# Shaping an antibody Fv against a CBS-domain protein

Our target is a CBS-domain-containing protein from Methanopyrus kandleri.

Target sequence: MPERLYVRDYMVVGVAQVRMTDTVRDAVREMARAGVHGLAVVGLDGELVGVLEEEHIMDLVVERRGDWADILETPVEKVMNPEPAIV

Starting design: VH: QVQLQESGGGLVNLGGSMTLSCVASGFTFSISWMSWVRQTPEKTLELVAAITGFGSVKYYPDTLKGRVTISRDNAKKTLYLQMSSLNFEDTALYYCARDVFSIRALAYWGQGTTVTVSS VL: DIELTQSPPSLPVSLGDQVSISCRSSQSLLTFYGRNYLHWYLQKPGQSPKLVIYKVSNRFSGVPDRFSGSGSGTDFTLKISRVAAEDLGLYFCSQNRRDPVTFGSGTKLEIK

This is the structural model for those sequences.
């Protein structure tokens, strides 16, 4: 019987990512480098722990009234979605 | 099926210390943001502390900084609150609550544990 | 901190009434993409707060359709179309737009 391969198994390879202990600065650099608007967030062992989307950063910018020193030093875990929906 | 059970409250002397615990089940504790919220005798709700799922970020109100510590043990699915230098204004019902990212709300609360500070 | 002001502080009603509770925020709760992180809780006597409405207008699981919410930015309203005995208690609005989470001053819904 043929096994079915899941699209998700292939989509993990080569995905732009950051660590949850990285900063918003690191995330913005990676988004710019990879030309993407969202990043996988990985834990200490490389496991997927969340998703950081551009909208989460924009909400932080508005909240902090453009205080870039504070914004850029914010840990990714503070801003990320730790409960990504699997639809 | 989400369950949160606080414990560790009781009577404590002015200037004393205590630790509250909250045991969690029915959800993925290790990724969930957790908070301690207290309700005063006047029924006012106020945040006491918050912590991210991995624990890399903790929040304390300025009025409580230096005498309150939030922590978690994800292996035991347990949230903690350590308080020291207790004063009469700390008399309250202390709730453990789970923040749900998709709704951006403290959606699930425990039953609370009462702390009473006496002289 | 974002201050939430509820009105009225006490709301005497008869069962079956339609009622409204107001919550006003000291700062806009609107996110960049147009969502408002304003929520409503009911605390019945002897119970913990229970989520009723999240993000302005969404009923939480198990909440009857007589509950509705509206508003945007700084002004928000909770409406109950036909007050039942189980709706009595202390209502709080709450925001999770900006740290720290804050709560309104409360509105006590009670029988006349």

Every structure and outcome here reflects how a prediction model sees the interface, rather than anything measured at the bench.

## CDR-L3 and the first two VH loops

We begin with VH Trp33Ile/VL Arg97Tyr, numbering each chain sequentially, and computed binding goes down. Originally, VH Trp33 rests against target Lys78, while VL Arg97 touches target Glu63 and hydrogen-bonds to the backbone of target Asp59. The variant cannot be placed reliably, so we cannot tell which edit is responsible. The starting sequence remains our working design.

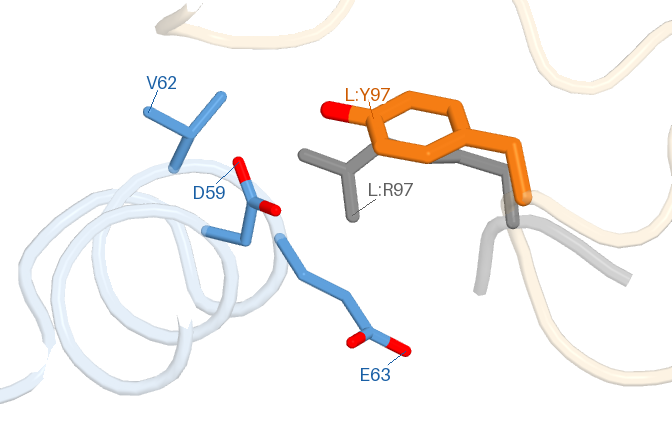
VL Arg97Tyr, with the old side chain gray, the new one orange, and target Asp59, Val62 and Glu63 blue. Throughout, dashed lines are the polar contacts of just the one model drawn; a bond that most other predictions lack is treated as absent in the text.

Round two, VH Ile31Ser/VH Gly55Arg/VL Tyr37Phe, is expected to reduce affinity. VH Ile31 lies against target Pro82, whereas VH Gly55 and VL Tyr37 only graze target Glu77 and Asp59, respectively. Serine offers proline less nonpolar surface, and replacing glycine may strain a loop, but without a dependable pose these remain guesses.

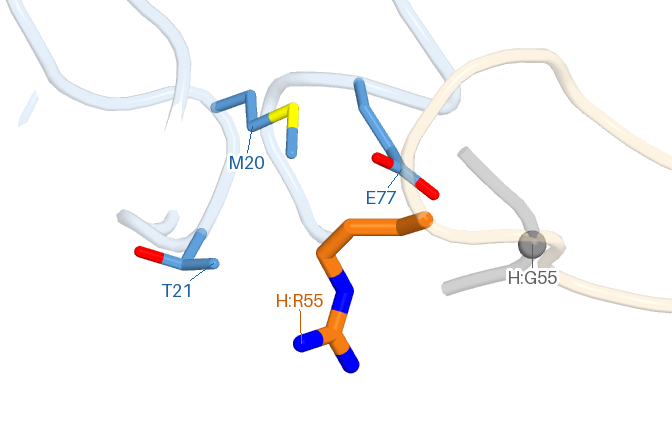
VH Gly55Arg beside target Met20, Thr21 and Glu77.

With VH Trp33Glu/VL Arg97Met in round three, computed binding goes up sharply. VH Glu33 forms a salt bridge with target Lys78, where tryptophan offered only packing. VL Met97 keeps the contact with target Glu63 but gives up the hydrogen bond to target Asp59. That aspartate also loses a backbone hydrogen bond from VL Phe32, yet gains salt bridges to VH Arg104 and VL Arg35. Better charge pairing plausibly explains the gain, and both edits enter the working design.

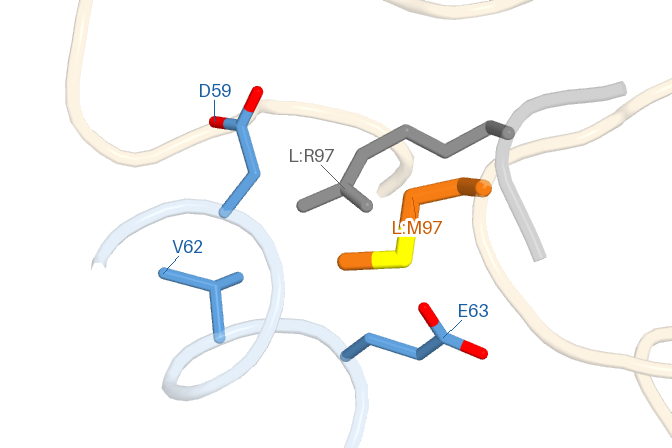
VL Arg97Met near target Asp59, Val62 and Glu63.

Round four brings VH Ile31Val/VL Asp99Glu, which is expected to enhance affinity. The smaller valine keeps target Pro82 and lets go of target Glu83. VL Glu99 does what aspartate did, making a salt bridge to target Lys78 and a backbone hydrogen bond to the like-charged target Glu63. Meanwhile, VL Arg35 loses its bridge to target Asp59. These contacts do not explain the improvement, but both edits carry forward.

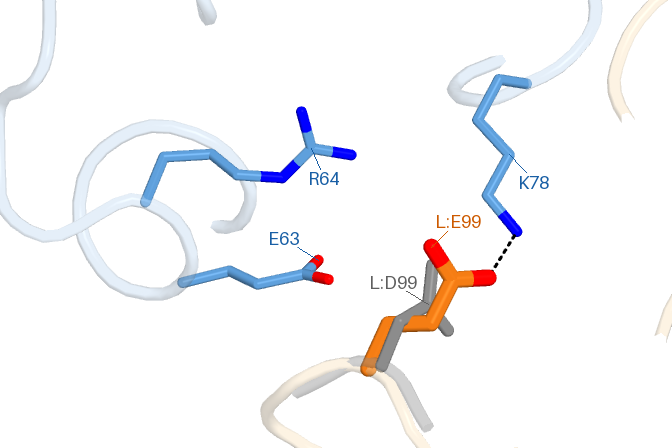
VL Asp99Glu with target Glu63, Arg64 and Lys78.

## The phenylalanine contacts

In round five we try VH Phe54Leu/VH Phe101Ile, and computed binding goes down steeply. Leucine preserves the contacts with target Met20 and Glu77, trading target Val49 for Leu44. The change at VH 101 is larger: phenylalanine spreads across target His56, Met80, Asn81 and Pro82 and makes a backbone hydrogen bond to target Glu83, while isoleucine merely skims the surface. This patch probably suits a broad, flat ring. Still, two residues change together, and other contacts shift, with VH Arg104 moving from target Asp59 to Glu63. Both phenylalanines stay.

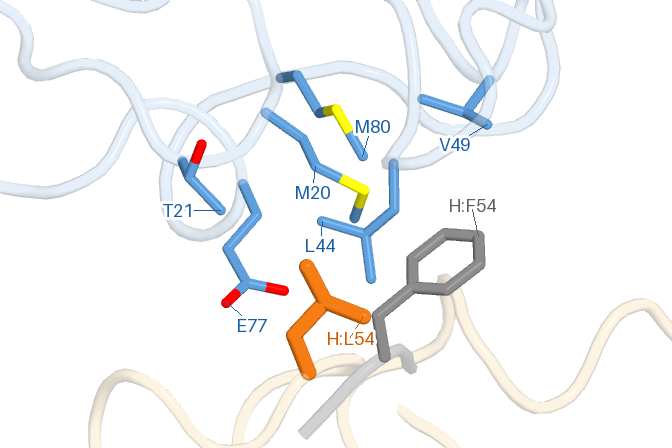
VH Phe54Leu among target Met20, Leu44, Val49 and Glu77.

Next comes VL Thr31Asn/VL Phe32Ala, a pair expected to reduce affinity. Asparagine gains a hydrogen bond to target Asp59, which threonine hardly reached. Alanine, however, touches only target Met58, where phenylalanine also covered target Val62. The lost hydrophobic contact may outweigh the new bond, and we keep neither edit.

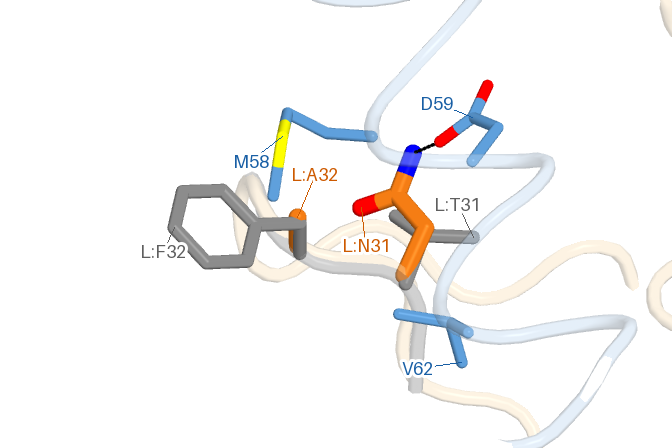
VL Thr31Asn/VL Phe32Ala facing target Met58, Asp59 and Val62.

## CDR-L3 and the VH loops

Round seven is a single reversal, VL Met97Arg, and computed binding goes down. Methionine only brushes target Val62 and Glu63. Arginine sits more closely against that valine, but the salt bridge from VH Arg104 to target Asp59 disappears. Since this edit stands alone, we can say that methionine is favored here, perhaps because it accommodates that bridge. It stays.

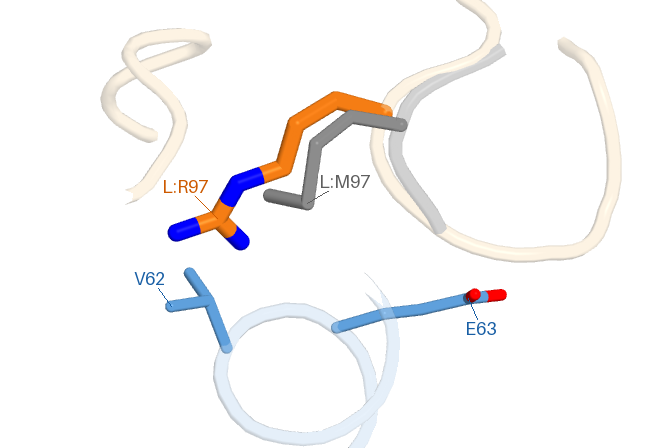
VL Met97Arg next to target Val62 and Glu63.

VH Gly55His/VH Phe101Met, in round eight, is expected to reduce affinity greatly. The glycine scarcely meets target Glu77, while the phenylalanine covers target His56 and Met80 through Pro82. No trustworthy pose emerges for the variant. Flexible methionine may be a poor substitute for the ring, or CDR-H2 may need its glycine. The working design is unchanged.

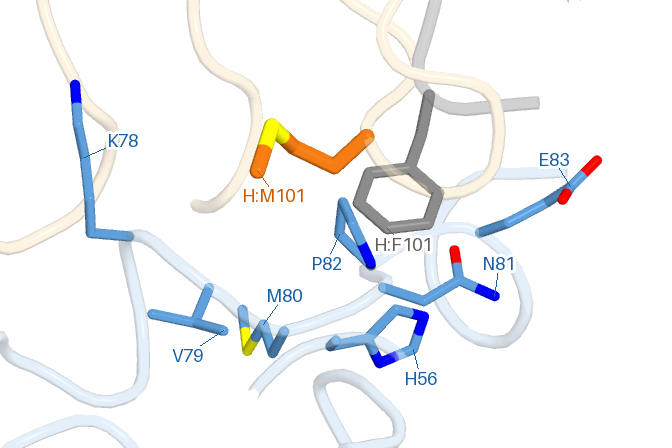
VH Phe101Met amid target His56, Met80, Asn81 and Pro82.

## Around CDR-L1

Round nine makes one edit, VL Gln27Glu, and computed binding goes up. Glutamine has only a glancing contact with target Arg65, whereas glutamate forms a salt bridge with it. The two side chains are nearly the same size, so the added negative charge is the likely cause. We carry it forward.

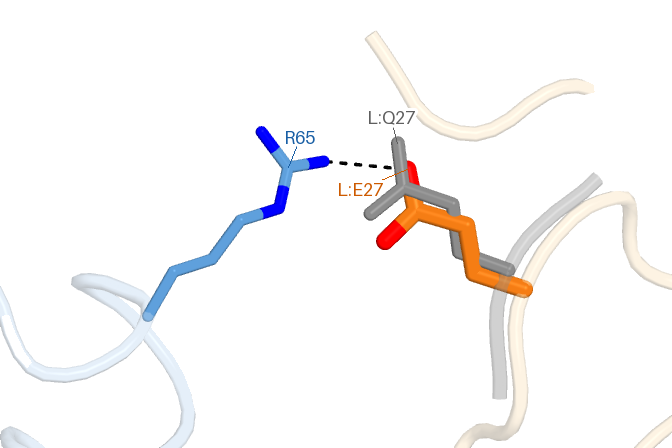
VL Gln27Glu opposite target Arg65.

For VH Gly53Val/VL Phe32Leu/VL Tyr33Gly in round ten, computed binding goes down a long way. In the working design, VH Gly53 makes a backbone hydrogen bond to target Glu77, both VL rings touch target Met58, and VL Tyr33 also meets target Glu55. The variant's placement is uncertain, so we can only suspect crowding by valine or the loss of aromatic surface. All three edits are dropped.

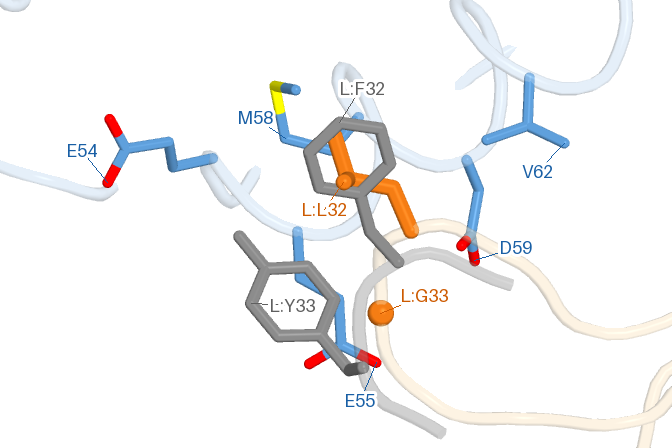
VL Phe32Leu/VL Tyr33Gly, overlaid on the earlier design's pose, near target Glu55, Met58, Asp59 and Val62.

## CDR-H2 and CDR-L3 around target Glu77 and Lys78

Round eleven, VH Thr52Trp/VL Met97Thr/VL Glu99Arg, is expected to reduce affinity substantially. Tryptophan still lies against target Glu77 and Lys78 but lacks threonine's hydrogen bond to that glutamate, which also loses its backbone hydrogen bonds with VH Gly53 and Ser56. VL 97 remains a marginal contact. With arginine at VL 99, target Lys78 loses its salt bridges both there and at VH Glu33. Bulk and reversed charge together seem to disrupt this polar network, and we keep the working design.

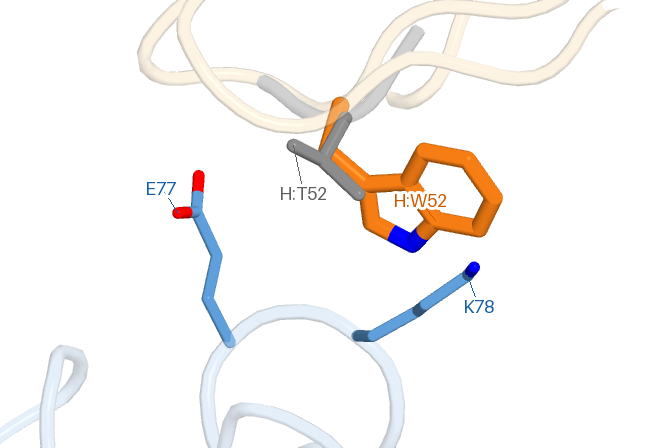
VH Thr52Trp against target Glu77 and Lys78.

We turn to VH Glu33Tyr/VH Ser56Thr/VH Val57Ser, and computed binding goes up. Tyrosine replaces the salt bridge to target Lys78 with packing, so that bridge appears dispensable in this combination. Threonine retains serine's hydrogen bonds to target Glu77 and adds packing against that residue and target Pro75, plausibly through its extra methyl group. VH Ser57 releases that proline but still touches target Lys78. All three join the working design, though none can be credited alone.

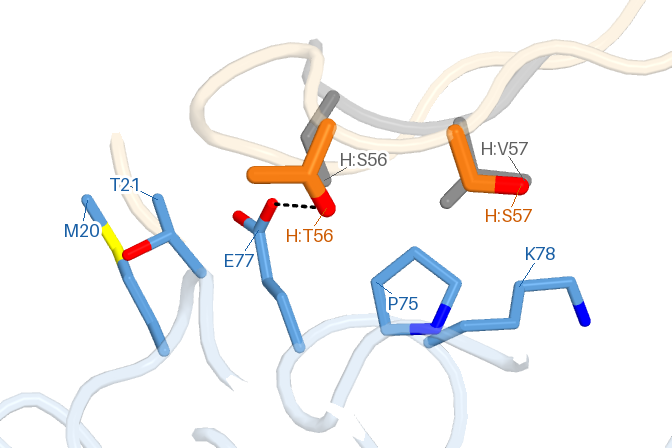
VH Ser56Thr/VH Val57Ser alongside target Pro75, Glu77 and Lys78.

In round thirteen, VH Ser57Glu/VL Arg98Ser is expected to reduce affinity. The new glutamate touches target Pro75 and Lys78 without forming a salt bridge, and VH Tyr33 loses contact with that lysine. VL Arg98, despite sitting against the like-charged target Arg65, hydrogen-bonds to the backbone of target Val62 and Glu63. Serine loses both bonds, presumably for lack of reach. Neither edit is retained.

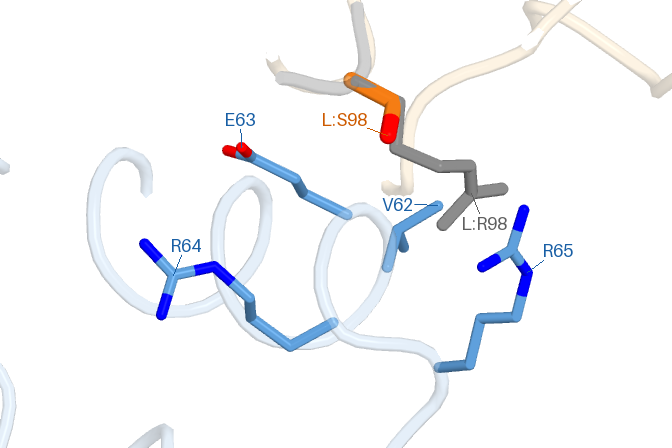
VL Arg98Ser beside target Val62, Glu63, Arg64 and Arg65.

Round fourteen pairs VH Gly55Pro/VL Arg35Phe, and computed binding goes down markedly. VL Arg35 by now forms a salt bridge with target Glu55, which phenylalanine cannot supply. VH Gly55 makes little contact itself, but proline could distort the loop that holds target Glu77. With no reliable pose to check either idea, we set both edits aside.

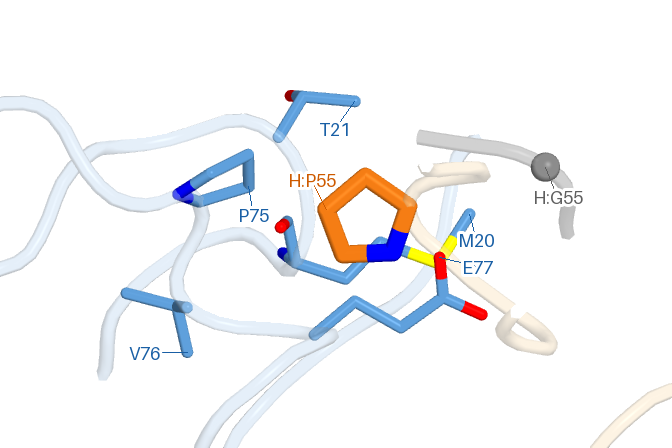
VH Gly55Pro near target Met20, Pro75 and Glu77.

Round fifteen, VL Arg98Gln/VL Glu99Tyr, is expected to reduce affinity severely. Glutamine gains a hydrogen bond to target Arg65 but loses arginine's bonds to the target backbone. Tyrosine leans on target Glu63, giving up the backbone hydrogen bond there and the salt bridge to target Lys78. VH Tyr33 also leaves that lysine for target Glu77 and Pro82. Removing two like-charge pairings apparently fails to repay these losses, and the edits are dropped.

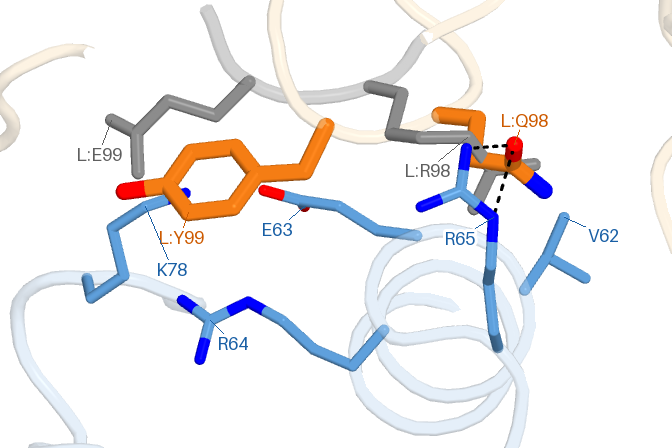
VL Arg98Gln/VL Glu99Tyr with target Val62, Glu63, Arg65 and Lys78.

## The whole interface

The best design comes from round twelve, with computed binding far above the start. It carries VH Ile31Val/Trp33Tyr/Ser56Thr/Val57Ser and VL Gln27Glu/Arg97Met/Asp99Glu, and its interface is predicted with confidence.

Final design: VH: QVQLQESGGGLVNLGGSMTLSCVASGFTFSVSYMSWVRQTPEKTLELVAAITGFGTSKYYPDTLKGRVTISRDNAKKTLYLQMSSLNFEDTALYYCARDVFSIRALAYWGQGTTVTVSS VL: DIELTQSPPSLPVSLGDQVSISCRSSESLLTFYGRNYLHWYLQKPGQSPKLVIYKVSNRFSGVPDRFSGSGSGTDFTLKISRVAAEDLGLYFCSQNMREPVTFGSGTKLEIK

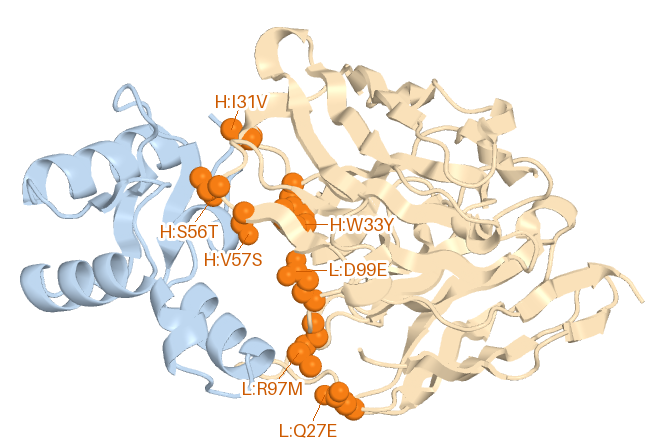
The final complex, with the target pale blue, the binder pale orange, and side chains that differ from the start as orange spheres.

So what does this target want? The predictions favor a compact, hydrogen-bonding CDR-H2 around target Glu77, with threonines at VH 52 and 56 and glycines at VH 53 and 55. They favor aromatic rings at VH 101 over target Met80 and Pro82, at VH 54 against target Met20, and at VL 32 and 33 beside target Met58.

They also favor glutamates at VL 27 and 99 for target Arg65 and Lys78, with tyrosine or glutamate at VH 33 meeting the same lysine. Arginines at VH 98, VH 104 and VL 35 pair with target Glu83, Asp59 and Glu55, while VL Arg98 reaches the target backbone.

Only glutamate at VL 27 and methionine at VL 97 are supported by single edits, so the rest is more tentative. Within that limit, the predictions argue against crowding CDR-H2, removing the phenylalanine rings, restoring arginine at VL 97, or sacrificing the polar bonds of VL 98 and 99 to relieve a nearby like charge.